# Interface changes in a nanobody designed against a Lishizhenia DUF1569 protein

The target was a DUF1569 domain-containing protein from Lishizhenia.

Target sequence: MKIYNDAYLTEVQERLDKLDTNTQPLWGKMNAPQMLAHLNATYTNSFSKDEKKNGFLMNFMLKKFVKPLVVGDKPYKKNIRTSPAFYIADEREFTKEKTELLANIEKVIQEGEASFEGKKSPNFGTLTAAEWNTLFDKHLQHHFAQFGI

Starting nanobody, numbered sequentially along the chain: QVQLVESGGGLVQAGDSLRLACAASGITFSKISIGWFRQAPGKEREYIARILRLGLYTYYADSVKGRYTISRDNAKNTAYLQMNSLKPEDTANYYCAARDPSSKGSGEEGYYYWGQGTQVTVSS

Here is the predicted structure of the unmutated complex.
Amino acid sequence: MKIYNDAYLTEVQERLDKLDTNTQPLWGKMNAPQMLAHLNATYTNSFSKDEKKNGFLMNFMLKKFVKPLVVGDKPYKKNIRTSPAFYIADEREFTKEKTELLANIEKVIQEGEASFEGKKSPNFGTLTAAEWNTLFDKHLQHHFAQFGI
Amino acid sequence: QVQLVESGGGLVQAGDSLRLACAASGITFSKISIGWFRQAPGKEREYIARILRLGLYTYYADSVKGRYTISRDNAKNTAYLQMNSLKPEDTANYYCAARDPSSKGSGEEGYYYWGQGTQVTVSS
Repeated sequence: MKIYNDAYLTEVQERLDKLDTNTQPLWGKMNAPQMLAHLNATYTNSFSKDEKKNGFLMNFMLKKFVKPLVVGDKPYKKNIRTSPAFYIADEREFTKEKTELLANIEKVIQEGEASFEGKKSPNFGTLTAAEWNTLFDKHLQHHFAQFGI
Repeated sequence: QVQLVESGGGLVQAGDSLRLACAASGITFSKISIGWFRQAPGKEREYIARILRLGLYTYYADSVKGRYTISRDNAKNTAYLQMNSLKPEDTANYYCAARDPSSKGSGEEGYYYWGQGTQVTVSS
């Protein structure tokens, strides 16, 4: 879905209203608050000015093999485990994480599509606004499907 | 029908403060984003401030940044524009506007609902 508009925020808010702290996932080990925190980490990392310092070979591997999976049109496979780098296992508060997720989406809308065109990502160099859109929406849709919402 | 009604305009002196209110009816206020615009005589309408539906993110035009503060009270279905350190150049008709929560338009195209405006006049 296109993320840089009010209709996207409205849909996400309506779907999150179907979720509560006790909603069980259809797959994976995260509970609902941990899943929301995981989504929030993706937004927080994208807003950071700090780039990950990787060596030349790691950057090449991330751009060649990982970027297409993250920003490509293919959905993530069901039952895929979250990588150790993004795994959230600690205690999280549902209301706090839900509020933060909606606020992060509002921030993306406020900054606007043009501000994301050519914006540097932590692991993949600069991305187009369309690639940022796919990164955020595909990740969100995957975990919403994981929780049946 | 959706209605937006501005209030709080008037005549003030340079350096004064003024608070505008925008009361909304006919729509779920917590689902809409509110913007403030102004139009001085003989000039194009200027987008000056925006507050999104949760109130956590705001936008200000450079011309008013640091002097104006937008806020909202969802329990009262009202948004506010606090205007401090007013200058004669701030003299304008001030409009509140609301974004349609189903809109796929970006920028000013998403502001579908408009108030009638309230006049602010700042004298020296």

All structures and effects on binding described here were computed, and none was measured experimentally.

## 1. R53W, S103N and K104L

R53W, S103N and K104L were modeled together and appeared to impair binding severely. No reliable pose emerged, and the starting sequence remained the parent. Its CDR2 residue Arg53 had hydrogen-bonded to target Asp6, Thr10 and Glu106, while in CDR3 Ser103 had bonded to the backbone of target Ala7 and Lys104 had made little contact. Tryptophan may have been too bulky, although its effect was not isolated.

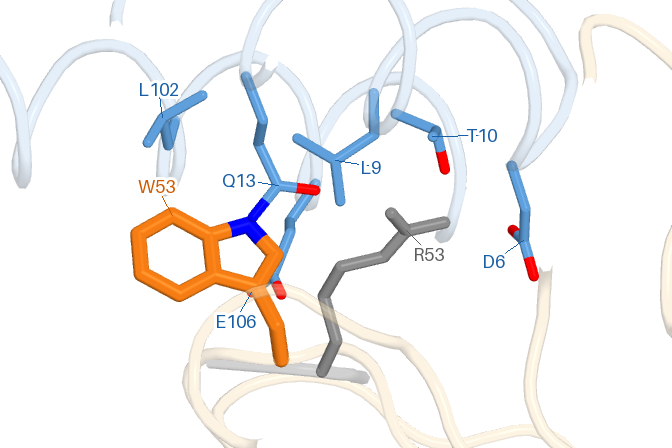
R53W is shown near target Asp6, Leu9, Thr10 and Glu106, with the old side chain gray, the new one orange and target residues blue. Throughout, dashed lines are the polar contacts of just the one model drawn; the text follows the consensus of the predictions, so the two can differ.

## 2. K31R and K104S

K31R with K104S likely favored complex formation strongly, and this variant became the parent sequence. In CDR1, Lys31 had only grazed target Glu14, whereas Arg31 formed a salt bridge with it and packed against Thr10, plausibly through its longer reach. Ser104 remained peripheral. The pose shifted, so that binder Ser33 gained hydrogen bonds to target Asp6 and binder Leu52 reached Ile109, while Arg53 lost some contacts. Neither change could be credited alone.

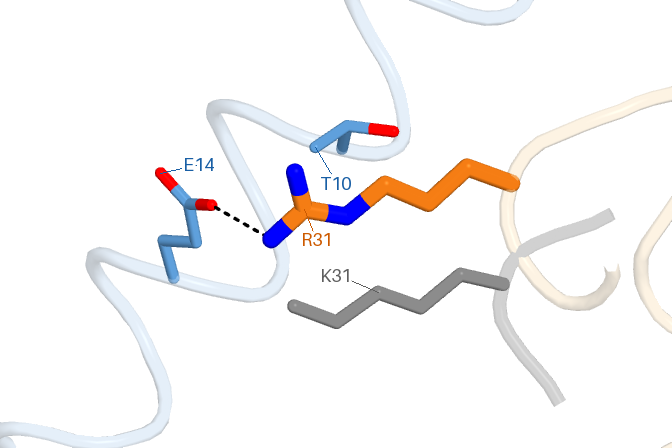
K31R is shown with target Thr10 and Glu14.

## 3. L54V and S106K

The variant carrying L54V and S106K was predicted to bind far less tightly than the parent sequence and was discarded. It could not be placed with confidence. Binder Leu54 had packed against target Leu9, Leu102 and Glu106, which the shorter valine might not span. In CDR3, lysine replaced a small serine that had hydrogen-bonded to the backbone of target Gln110.

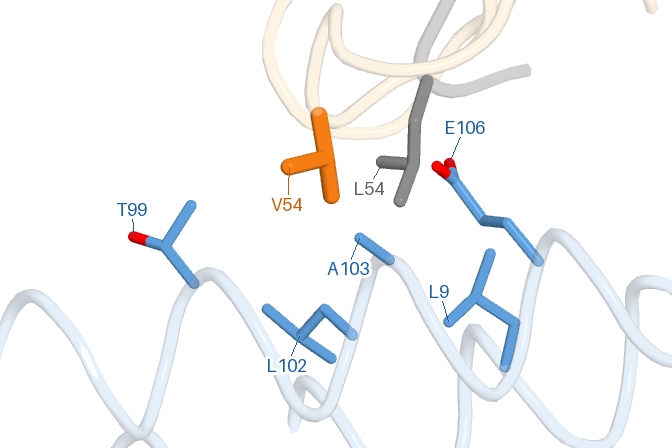
L54V is shown with target Leu9, Leu102, Glu106 and neighboring residues.

## 4. R31Y, R53H and G55T

The R31Y, R53H and G55T variant was dropped, with much poorer predicted binding and no dependable pose. Tyrosine could not reproduce the salt bridge from Arg31 to target Glu14, and histidine may have fitted poorly where Arg53 had bonded to target Thr10 and Gln13. Binder Gly55 had scarcely met the target, but threonine could have strained the CDR2 loop.

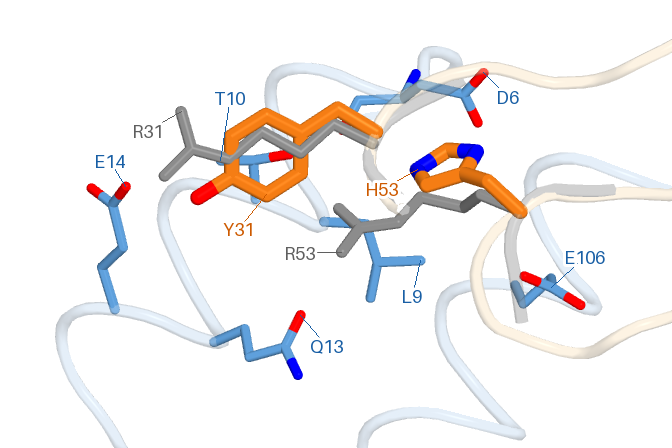
R53H and R31Y, laid onto the parent pose, are shown with target Asp6, Thr10, Gln13 and Glu14.

## 5. L56F

Tighter binding was computed for L56F, which was carried forward. In CDR2, Leu56 had packed only against target Ala103. Phe56 extended this packing to Thr99 and Glu106 and kept the backbone hydrogen bond to Glu106, suggesting that the broad ring covered the helix surface better. Binder Gly55 and Tyr57 also gained hydrogen bonds to this helix, and Ser104 packed against target Tyr4.

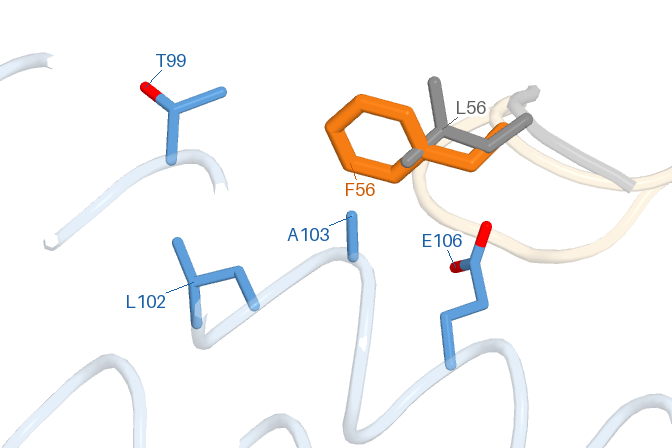
L56F is shown with target Thr99, Leu102, Ala103 and Glu106.

## 6. L52V, F56Y and P101V

Following L52V, F56Y and P101V, predicted affinity fell sharply, and the parent sequence was retained. The binding pose was uncertain. Valine shortened Leu52, which had rested on target Glu106, Ile109 and Gln110, and tyrosine added a polar hydroxyl to the ring at position 56. Replacing Pro101 may also have loosened the CDR3 backbone that bonded to target Asp6 and Ala7.

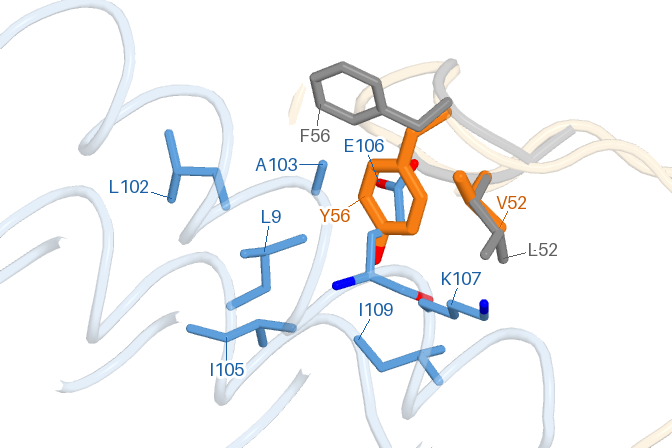
F56Y and L52V, laid onto the parent pose, are shown with target Ala103, Glu106, Ile109 and neighboring residues.

## 7. S33N, F56I and Y57R

Modeling S33N, F56I and Y57R together suggested greatly impaired binding, so none was kept. No convincing pose was found. The variant altered the serine bonded to target Asp6 and removed both CDR2 aromatic rings. Tyr57 had packed against target Glu106, Lys107 and Gln110, and arginine there might have been repelled by Lys107.

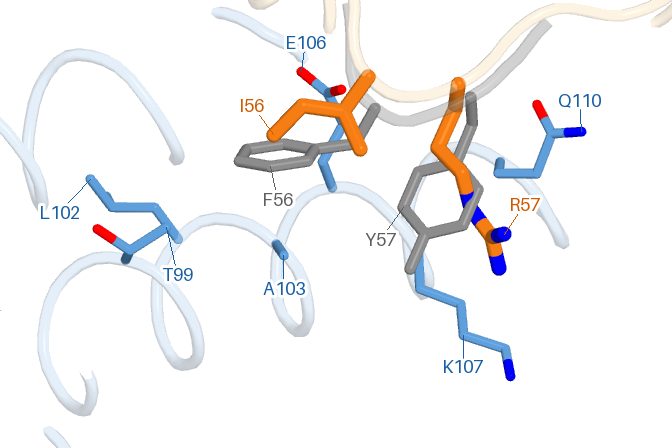
Y57R and F56I, laid onto the parent pose, are shown with target Thr99, Ala103, Glu106, Lys107 and Gln110.

## 8. S33K

S33K likely disfavored complex formation to a large degree and was rejected. Ser33 had hydrogen-bonded to target Asp6 through both backbone and side chain, whereas the lysine variant had no reliable pose. Although its charge complemented aspartate, lysine was probably too long for a site suited to a short hydroxyl side chain.

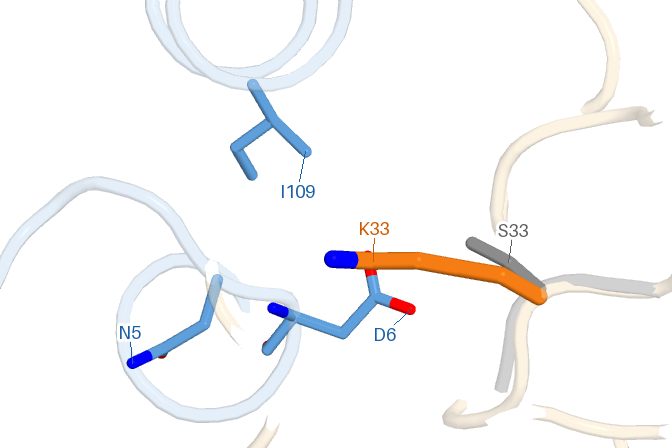
S33K, laid onto the parent pose, is shown with target Asn5, Asp6 and Ile109.

## 9. L52M

The L52M complex was predicted to be weaker than that of the parent sequence, so leucine stayed. Met52 packed against the same target residues, Glu106, Ile109 and Gln110. Elsewhere, binder Arg50 lost its hydrogen bond to Gln110 and Pro101 its packing on target Ala7. The flexible, unbranched methionine perhaps seated the binder less precisely.

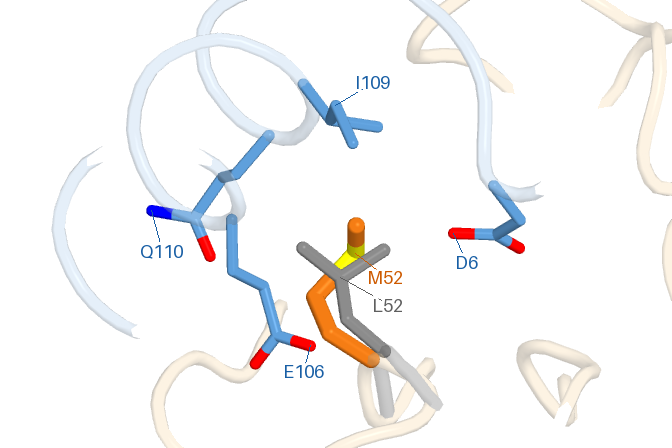
L52M is shown with target Asp6, Glu106, Ile109 and Gln110.

## 10. R31K, F56G and Y57F

The R31K, F56G and Y57F variant was set aside, as its predicted binding was far worse and its placement uncertain. Lys31 had previously made little contact with target Glu14. Glycine removed the ring covering target Thr99 and Ala103, and phenylalanine lacked the hydroxyl of Tyr57, a residue that had bonded to the Ala103 backbone. These effects could not be separated.

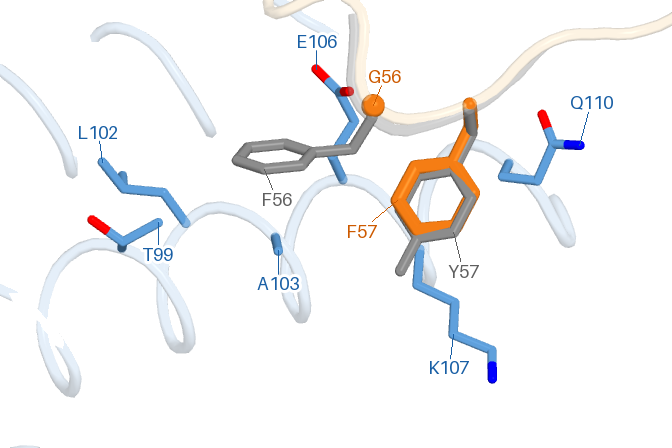
Y57F and F56G, laid onto the parent pose, are shown with target Thr99, Ala103, Glu106 and Lys107.

## 11. R31D and L52M

Much weaker binding was computed for R31D with L52M, and the parent sequence stood. Asp31 lost the salt bridge to target Glu14 and only brushed Asp6 and Thr10, while Met52 again kept leucine's partners. Since L52M alone had cost less, the additional loss probably came from placing a short, negative side chain near an acidic surface.

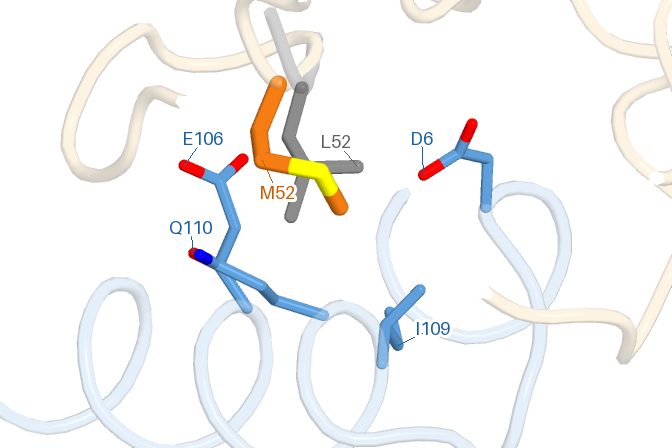
L52M is shown in this variant with target Asp6, Glu106, Ile109 and Gln110.

## 12. S102D

After S102D, predicted affinity was essentially maintained, and the change was not adopted. Both serine and aspartate at this CDR3 position lay at the edge of the interface, hardly contacting target Asn5 and Ala7, which probably explained the tolerance.

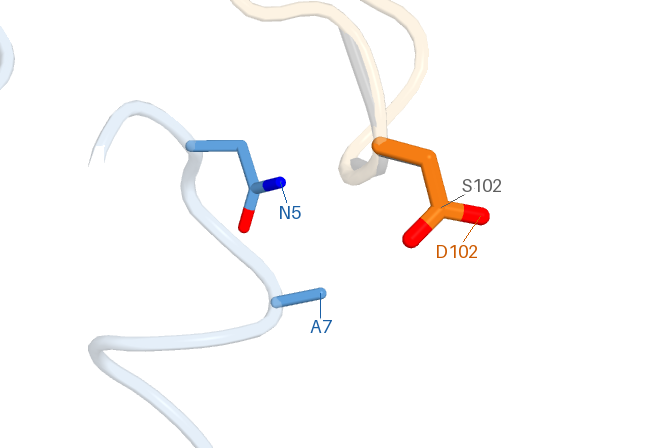
S102D is shown with target Asn5 and Ala7.

## 13. L52G, Y57V and P101Q

When modeled together, L52G, Y57V and P101Q appeared to weaken binding greatly and were not retained. Gly52 gave up leucine's packing against target Glu106, Ile109 and Gln110. Val57 still packed against tyrosine's partners, but bonded to Glu106 instead of Ala103. Gln101 kept the backbone bond to target Ala7 but lost the packing there and the bond to Asp6. Binder Arg31 and Ser33 also lost contacts, which probably helped outweigh small gains in CDR2.

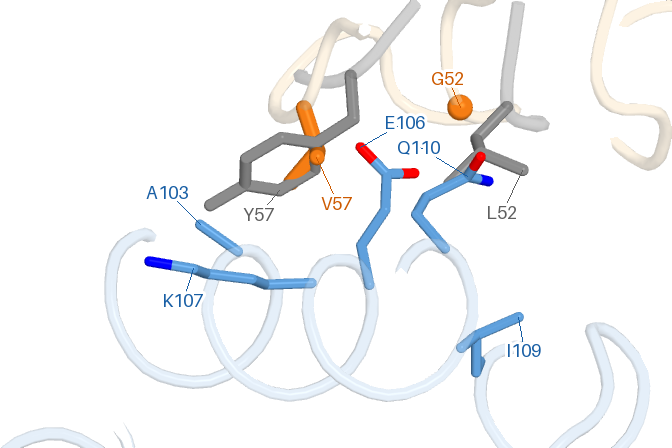
Y57V and L52G are shown with target Ala103, Glu106, Lys107, Ile109 and Gln110.

## 14. Y57D

Y57D likely disfavored complex formation strongly, and tyrosine was kept. Asp57 only grazed target Lys107, losing the packing along the helix and the bond to Ala103. The pose shifted, and binder Ser33 exchanged target Asp6 for Glu106. Loss of the ring, perhaps compounded by repulsion from Glu106, seemed to outweigh any attraction to Lys107.

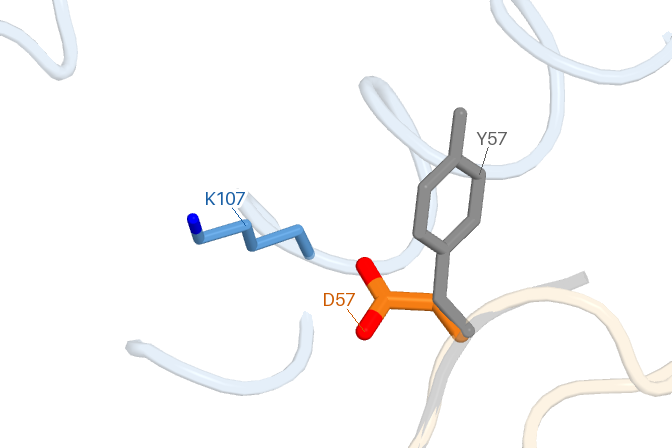
Y57D is shown with target Lys107, with the parent binder laid onto the new pose.

## 15. I32Y, S33T and R53P

The variant with I32Y, S33T and R53P was predicted to bind more tightly than the parent sequence and replaced it. Tyr32, like isoleucine, hardly engaged the target, and Thr33 preserved serine's hydrogen bonds to target Asp6. Pro53 kept the packing on Asp6 and Leu9 but gave up arginine's bonds to Thr10 and Gln13. Binder Leu54 now reached Gln13, while binder Arg99 formed a salt bridge with Asp6 and Pro101 packed against it. Gly55 and Tyr57 lost hydrogen bonds. Proline may have stiffened CDR2 favorably, but no change was tested alone.

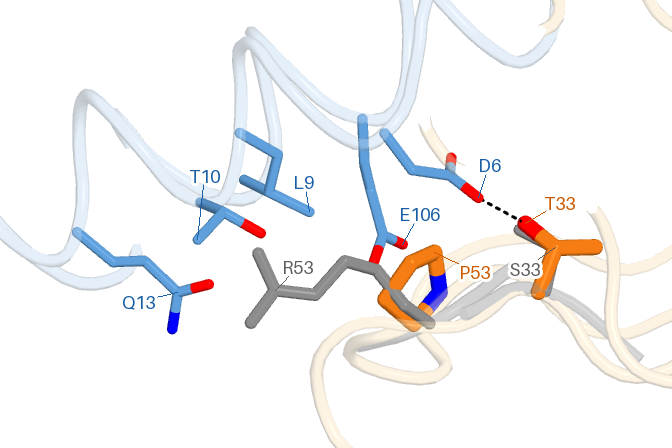
R53P and S33T are shown with target Asp6, Leu9, Thr10, Gln13 and Glu106.

## The final design and the target's preferences

The best design carried K31R, I32Y, S33T, R53P, L56F and K104S. It had a confidently modeled interface and was predicted to bind far better than the starting nanobody.

Final sequence: QVQLVESGGGLVQAGDSLRLACAASGITFSRYTIGWFRQAPGKEREYIARILPLGFYTYYADSVKGRYTISRDNAKNTAYLQMNSLKPEDTANYYCAARDPSSSGSGEEGYYYWGQGTQVTVSS

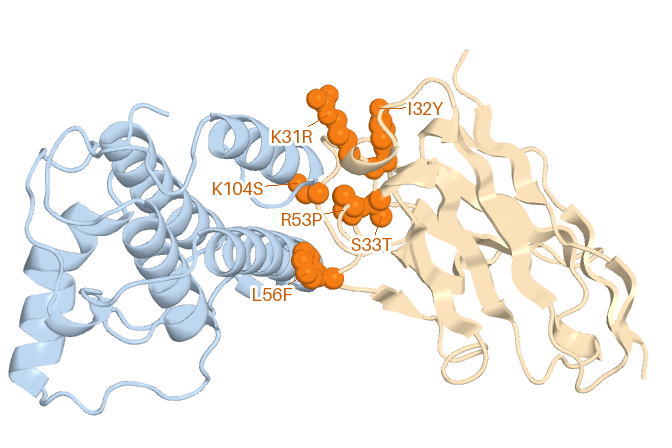
The final complex is shown with the target pale blue, the binder pale orange and side chains differing from the start as orange spheres.

The predictions favored a binder that combined polar anchoring near the target's N terminus with packing along the helix spanning Thr99 to Gln110. Target Asp6 was best served by a small hydroxyl side chain at binder position 33, supported by Arg99 and the Pro101 backbone, and target Glu14 by arginine at position 31. In CDR2, the favored arrangement was leucine at 52 and 54, phenylalanine at 56 and tyrosine at 57, with compact proline accommodated at 53. Binder Arg50 and Thr58 added hydrogen bonds to target Gln110, while peripheral position 102 tolerated a charge.

The predictions argued against lysine at binder position 33, methionine at 52, and aspartate at 57 or, by inference, at 31. Variants that shortened the CDR2 leucines or replaced Phe56 or Pro101 also fared poorly, although that evidence came only from combined changes.